# Design review: a nanobody against a hemerythrin-like protein

The target was the hemerythrin-like domain-containing protein from Texcoconibacillus texcoconensis.

Target sequence: MMQEQPSCFSAFAEPPTTYCTALRQLLDEHPLLREQMEAFQRTSLDVKKDIEEGRDGKTNMVRLHEQLQSFVTDIDPHSEREEGVLFPMMANYIGREGGPIAVMEYEHDQAKRHLALFFEEVEQKSIAELPKEAILKLANYANVVYTTLTDHFAKEEQILFPMAEKMLTDEEKESLQQKIAEIV

Starting nanobody, numbered sequentially along the chain: EVQLVESGGGLVQPGGSLRLSCAASGRISDFSQMGWYRQAPGKGRELVAGILVSFDFTGYADSVKGRFTISRDNAKNTLYLQMNSLRPEDTAVYYCAFREQRSVTSSGELKRYWGQGTLVTVSS

Structure prediction before any mutation:
Amino acid sequence: MMQEQPSCFSAFAEPPTTYCTALRQLLDEHPLLREQMEAFQRTSLDVKKDIEEGRDGKTNMVRLHEQLQSFVTDIDPHSEREEGVLFPMMANYIGREGGPIAVMEYEHDQAKRHLALFFEEVEQKSIAELPKEAILKLANYANVVYTTLTDHFAKEEQILFPMAEKMLTDEEKESLQQKIAEIV
Amino acid sequence: EVQLVESGGGLVQPGGSLRLSCAASGRISDFSQMGWYRQAPGKGRELVAGILVSFDFTGYADSVKGRFTISRDNAKNTLYLQMNSLRPEDTAVYYCAFREQRSVTSSGELKRYWGQGTLVTVSS
Repeated sequence: MMQEQPSCFSAFAEPPTTYCTALRQLLDEHPLLREQMEAFQRTSLDVKKDIEEGRDGKTNMVRLHEQLQSFVTDIDPHSEREEGVLFPMMANYIGREGGPIAVMEYEHDQAKRHLALFFEEVEQKSIAELPKEAILKLANYANVVYTTLTDHFAKEEQILFPMAEKMLTDEEKESLQQKIAEIV
Repeated sequence: EVQLVESGGGLVQPGGSLRLSCAASGRISDFSQMGWYRQAPGKGRELVAGILVSFDFTGYADSVKGRFTISRDNAKNTLYLQMNSLRPEDTAVYYCAFREQRSVTSSGELKRYWGQGTLVTVSS
């Protein structure tokens, strides 16, 4: 018997009380990533405050760089589990263009782009050699990553993961679990 | 607490049009989801059209796609449903419903608010 294909209307149903192992894993990865995001956001604001108060901001920029290096180590496999496995599975039900999956992929791209811009600048030149305007620009890149990903996590937690729990079959949930386990 | 008041229902002939409004006492930009539901006599309440605010995405039930349009006006705190090419089977009490937007740091169940309903009768 073919199952009826669910629609994006599943987002308007009652949220699930339980999640399959794979979605529980993705949800459980968020708290530590959120802690890292709050930390580098505070450091980025400290950089801006340094510049506003006539300091060069370079000590805090070194700290921000270290925080973002650690963050990338944790966010990259999380994002790959979503982009490489979860989002394609969901796109089979609700489409890839013009809807929720397109928004999620755009936000991943925006975060990756701003992280890449940050690292390209600090890896081409020593932070000690950067002018204050470049220091401010780097702090702004980190702020964009923060605002993009905090909004992104909220959409996943409140809408996308509930949709996935309701729309994926048990076989798809098992496949999701196996495939995300291969991404380290 | 947030109150939702629907208006714009009435009696209309098949092929006619109506525009439903849902006025909210709070800011509608504070909600993650908005929708129009309907309940025909003897049937359950069904989702007709919805907005996923964070995705800027609208969705429609197959039975109304192409005929109904959901929209919102944040300045007036109002959700609309434009209903064209109405059919007798569209006869129902129409309700608007809004679901809270969860803050990034909060947990717990998101409240959903319902209006009182507005009757639409499509009859020749």

All structures and effects on binding described here were computed, not measured.

## 1. F57Y

F57Y, in CDR2, left computed binding about the same, and the starting design remained the parent. Either ring lay against the target's Cys8, Gly99 and Pro100, so the added hydroxyl seemed to be tolerated without contributing anything.

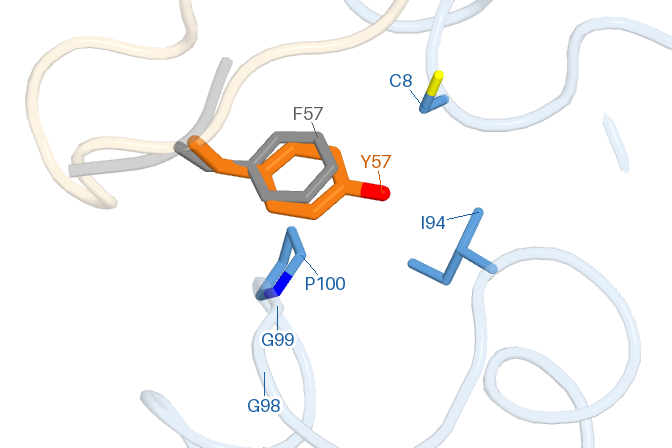
F57Y beside target Cys8, Gly99 and Pro100, with the old side chain gray, the new one orange and target residues blue. Dashes in these pictures mark polar contacts in a single prediction; some don't hold up in repeat predictions, and the text doesn't count them.

## 2. G50N and R102Y

The design pairing G50N in CDR2 with R102Y in CDR3 ranked worse and was dropped. In the parent, Gly50 grazed target Phe12, while Arg102 rested on target Gln158 and hydrogen-bonded to it through its own backbone. The variant could not be placed reliably, leaving no contacts to show which mutation was responsible.

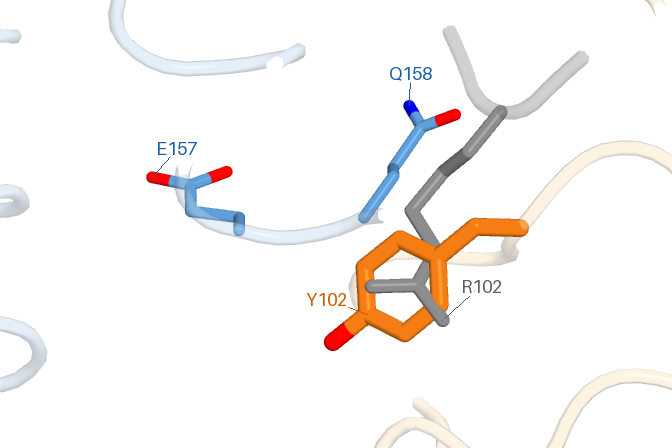
R102Y near target Glu157 and Gln158, with the variant laid onto the parent's pose.

## 3. G50S

On its own, G50S was predicted to diminish binding, so Gly50 stayed. Again no dependable pose emerged. Since both designs that replaced this glycine fared worse, there may have been little room for a side chain beside target Phe12.

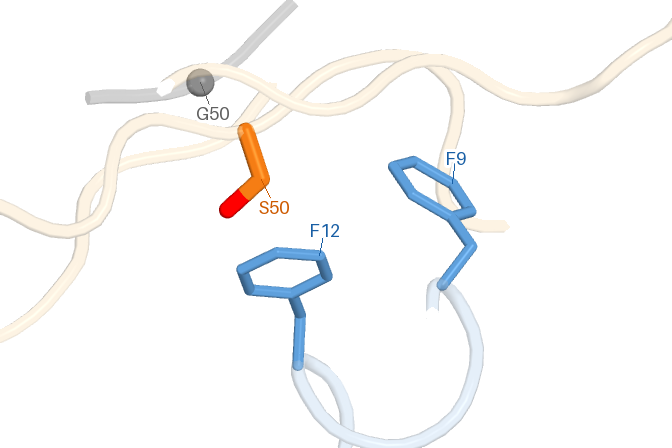
G50S next to target Phe9 and Phe12.

## 4. Q33T and Q101S

With Q33T in CDR1 and Q101S in CDR3, the design scored about level with the parent and was not adopted. Thr33 kept Gln33's contact with target Phe12 but lost its hydrogen bond to the target's Ala11 backbone. Ser101, like Gln101, only brushed the target. Binder Phe31 gained packing on target Ala154, Lys155 and Gln158, while binder Arg102 lost its hydrogen bond, so gains and losses may have cancelled.

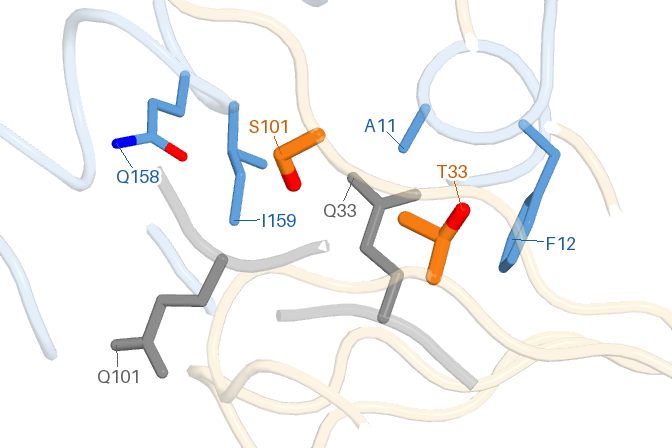
Q33T and Q101S with target Ala11, Phe12, Gln158 and Ile159.

## 5. Q33L and R112T

Computed binding went up with Q33L in CDR1 and R112T in CDR3, and this design became the parent. Leu33 reached target Ile159 as well as Phe12, a greasy pair that plausibly suited it better than glutamine. Thr112 made no lasting contact.

The old side chains' hydrogen bonds to the target backbone were lost, but other binder residues took over: Tyr37 bonded to target Phe12, and Arg99 bonded to target Ala11 and met Pro15. Neither mutation was tested alone.

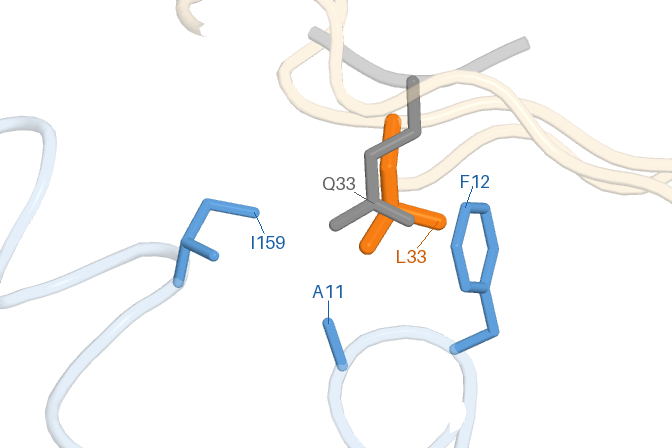
Q33L among target Ala11, Phe12 and Ile159.

## 6. L33K and L110Y

L33K with L110Y in CDR3 scored below the parent and was set aside. Leu33 had touched target Phe12 and Ile159, and Leu110 target Pro15 and Gln158. The variant's placement was uncertain. A charge against that nonpolar patch at position 33 could have been costly, though the tyrosine could not be cleared.

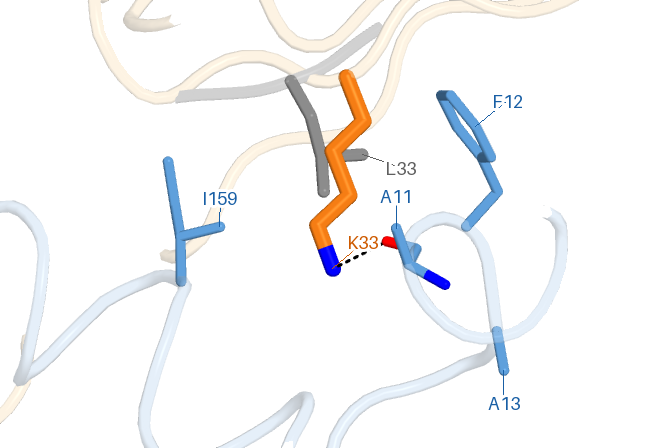
L33K with target Ala11, Phe12, Ala13 and Ile159.

## 7. F57R

F57R was predicted to destabilize the complex severely, and Phe57 was retained. Its ring had covered target Gly98, Gly99 and Pro100, whereas the arginine design had no trustworthy pose. Given that tyrosine was tolerated, this surface appeared to prefer an aromatic ring to a flexible, charged chain.

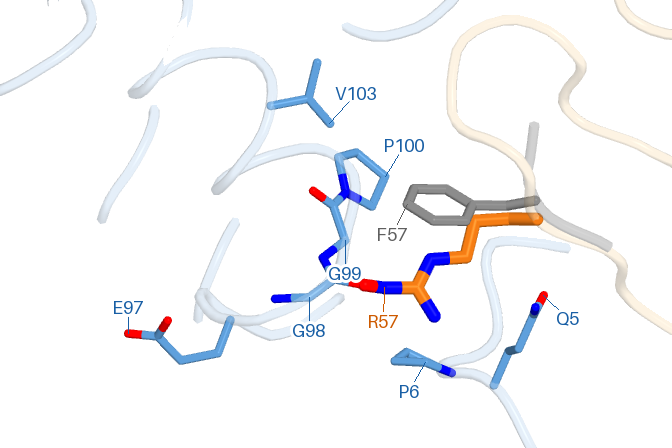
F57R near target Glu97, Gly98, Gly99 and Pro100.

## 8. L110F

L110F ranked better and was carried forward. Leu110 had contacted target Pro15 and Gln158, while Phe110 settled on Pro15 alone. Aromatic rings often stack well on proline, which may explain the gain.

Neighbouring contacts also rearranged. Binder Leu33 reached target Ala11, and binder Arg99 replaced Tyr37 in bonding to the target's Phe12 backbone. Binder Ala61 and Gln101 lost their packing on target Phe9 and Gln158, respectively.

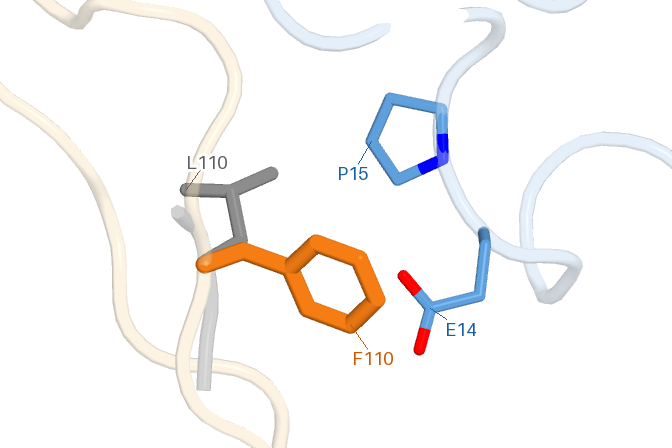
L110F beside target Glu14 and Pro15, with the old binder laid onto the new pose.

## 9. F31Y and L33V

Together, the CDR1 mutations F31Y and L33V were predicted to boost binding greatly, giving a new parent. Phe31 had lacked a steady contact, but Tyr31 hydrogen-bonded to target Asp151 and lay along the helix bearing Ala154, Lys155 and Gln158. Val33 gave up leucine's close packing and only skimmed the target.

The pose shifted, bringing binder Leu52 onto target Ile159 and Met163, and binder Phe55 onto target Leu160. Binder Phe57 left target Cys8, and the hydrogen bonds to target Ala11 and Gln158 disappeared. The hydroxyl may have anchored CDR1 while the smaller valine allowed the shift, but their effects were not separated.

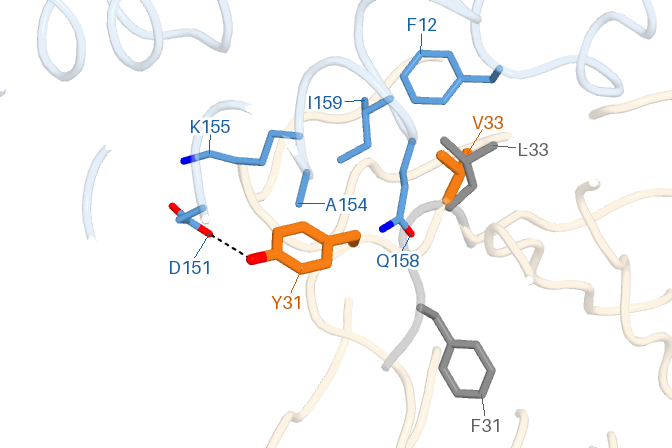
F31Y and L33V with target Phe12, Asp151, Lys155 and Ile159, the old binder laid onto the new pose.

## 10. S54H

Computed binding went down sharply with S54H in CDR2, which was discarded. Ser54 had nestled against target Lys155, whereas His54 made only glancing contact with it and with target Val103. Binder Phe55 lost target Leu160, although Phe57 regained target Cys8. The bulkier ring probably disturbed how the loop sat.

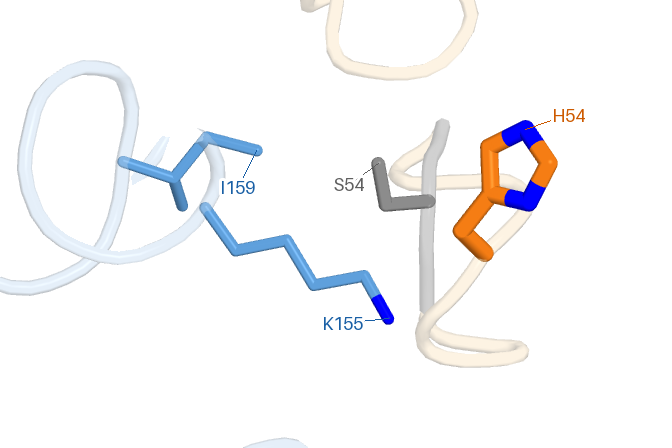
S54H beside target Lys155 and Ile159.

## 11. S54A and F57Y

S54A plus F57Y ranked about even with the parent, which stayed in place. Ala54 preserved the contact with target Lys155, suggesting that serine's hydroxyl was dispensable. Tyr57 held on to target Phe12 and Pro100 but lacked Phe57's contacts with target Ile94 and Gly99.

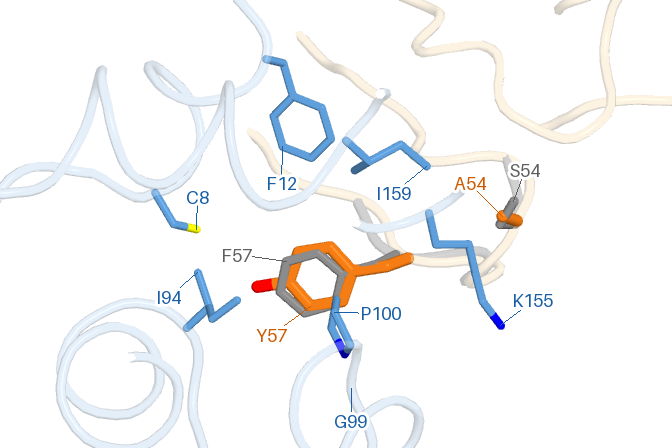
S54A and F57Y with target Phe12, Ile94, Pro100 and Lys155.

## 12. M34K and Q101N

The design with M34K in CDR1 and Q101N in CDR3 scored below the parent and was not kept. Met34 had no stable target contact, and Lys34 merely grazed target Phe12. Asn101 retained the packing on target Gln158 and added a hydrogen bond from its backbone, while binder Arg99 regained its bond to target Ala11. However, binder Phe55 lost target Leu160, and Phe57 lost target Phe12 and Ile94. This nonpolar packing may have mattered more than the added bonds.

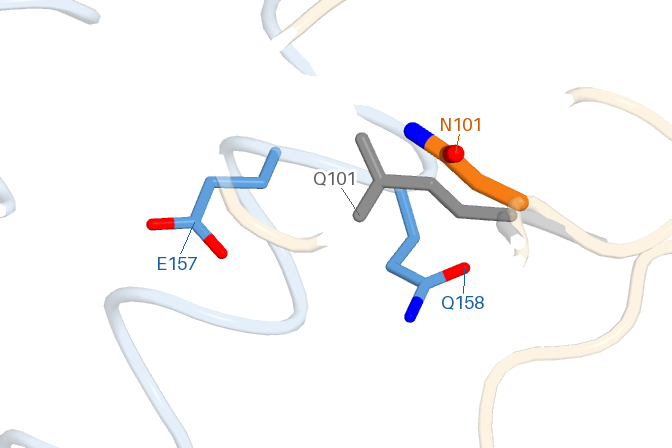
Q101N near target Glu157 and Gln158.

## 13. Y31D and F55Y

Y31D with F55Y in CDR2 ranked far worse, so the parent stood. No reliable pose was found. Asp31 might have been repelled by target Asp151, Tyr31's hydrogen-bond partner. Tyr55 might also have brought a hydroxyl into the largely nonpolar site that Phe55 filled, formed by target Pro100, Val103, Met104, Lys155, Ile159 and Leu160.

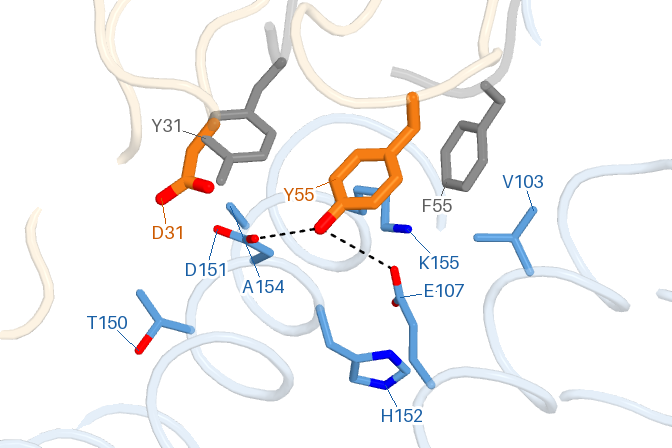
Y31D and F55Y with target Val103, Glu107, Asp151 and Lys155.

## 14. Y31G and G59K

Combining Y31G with G59K in CDR2 was predicted to diminish binding greatly, and neither was retained. Gly31 lost tyrosine's hydrogen bond and its packing along the target helix. Lys59 pressed on target Cys8 and Phe9, where Gly59 had only brushed Phe9 and Phe12, and binder Phe57 lost target Phe12 and Ile94. The missing tyrosine was a likely cause, though the lysine may have contributed.

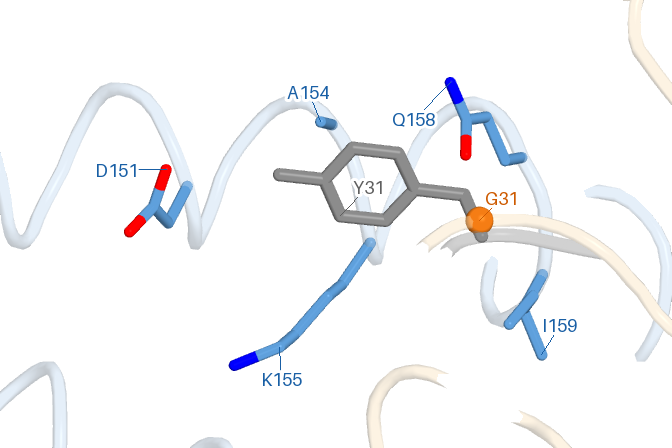
Y31G facing target Asp151, Ala154, Lys155 and Gln158.

## 15. Y31K and R99W

Computed binding was essentially unchanged by Y31K with R99W in CDR3, and the parent was kept. Lys31 replaced tyrosine's hydrogen bond with a salt bridge to target Asp151 and still lay along the helix. Trp99 traded arginine's bond to the target's Ala13 backbone for broader packing from Phe12 to Pro15. Both may have been fair substitutes, or one may have offset the other.

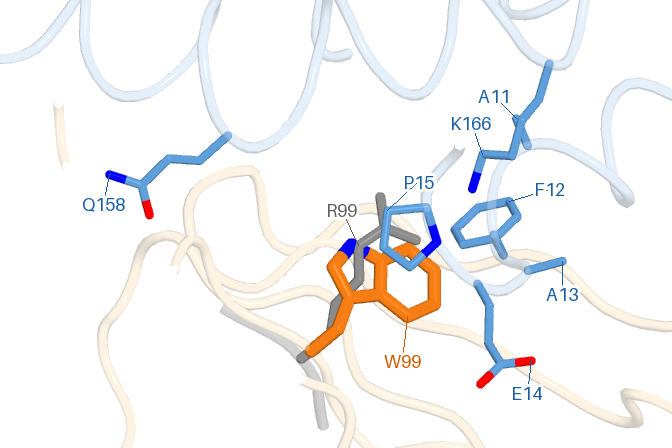
R99W against target Phe12, Ala13, Glu14 and Pro15.

## 16. S54G and T58L

The CDR2 pair S54G and T58L scored far below the parent and was rejected. Gly54 kept little of serine's contact with target Lys155, and Leu58 lost threonine's light touch on target Phe12. Binder Phe55 again left target Leu160, and Phe57 left target Phe12 and Ile94. Glycine may have loosened the loop, but leucine's share was unknown.

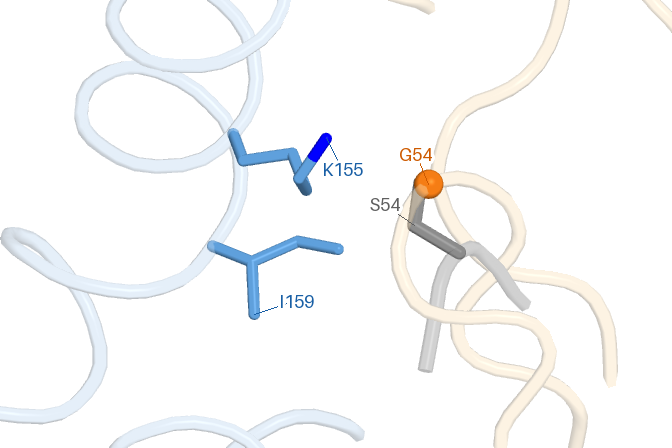
S54G beside target Lys155 and Ile159.

## The final design and what the predictions favored

Design 9 was the best overall, carrying F31Y, Q33V, L110F and R112T relative to the start. It ranked far better than the starting nanobody, and its interface was predicted with moderate confidence.

Final sequence: EVQLVESGGGLVQPGGSLRLSCAASGRISDYSVMGWYRQAPGKGRELVAGILVSFDFTGYADSVKGRFTISRDNAKNTLYLQMNSLRPEDTAVYYCAFREQRSVTSSGEFKTYWGQGTLVTVSS

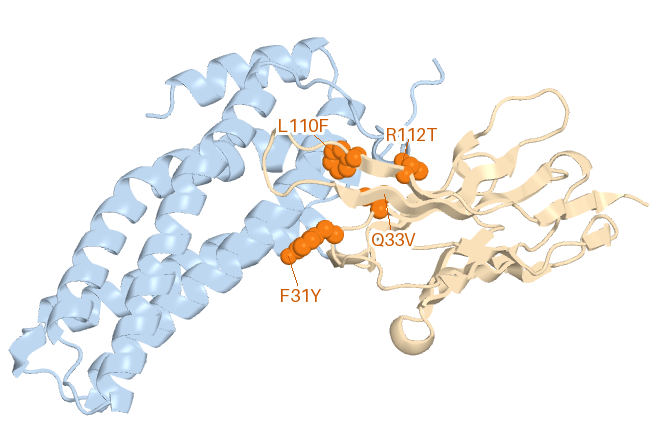
The final complex, with the target pale blue, the binder pale orange and side chains that differ from the start as orange spheres.

The predictions favored a nonpolar core built on CDR2. Binder Phe55 sat between the target helices bearing Val103 and Ile159, Leu52 met target Phe12, Ile159 and Met163, and an aromatic ring at 57 covered target Pro100. Framework Leu47 and Ala61 covered target Phe9. Nearby binder positions did best when small: glycine at 50 and serine or alanine at 54.

Around this core, the best-ranked designs had a residue at 31 that could lie along the target helix and pair with Asp151, namely tyrosine, or lysine when accompanied by Trp99. They also had a compact nonpolar valine at 33, phenylalanine at 110 on target Pro15, and arginine or tryptophan at 99 along the adjoining target loop.

Single mutations argued against serine at 50, histidine at 54 and arginine at 57. Paired mutations gave less certain warnings against aspartate or glycine at 31, lysine at 33, glycine at 54 and tyrosine at 55. Extra hydrogen bonds did not rescue computed binding in designs where Phe55 or Phe57 lost their late-gained packing on target Leu160, Phe12 or Ile94.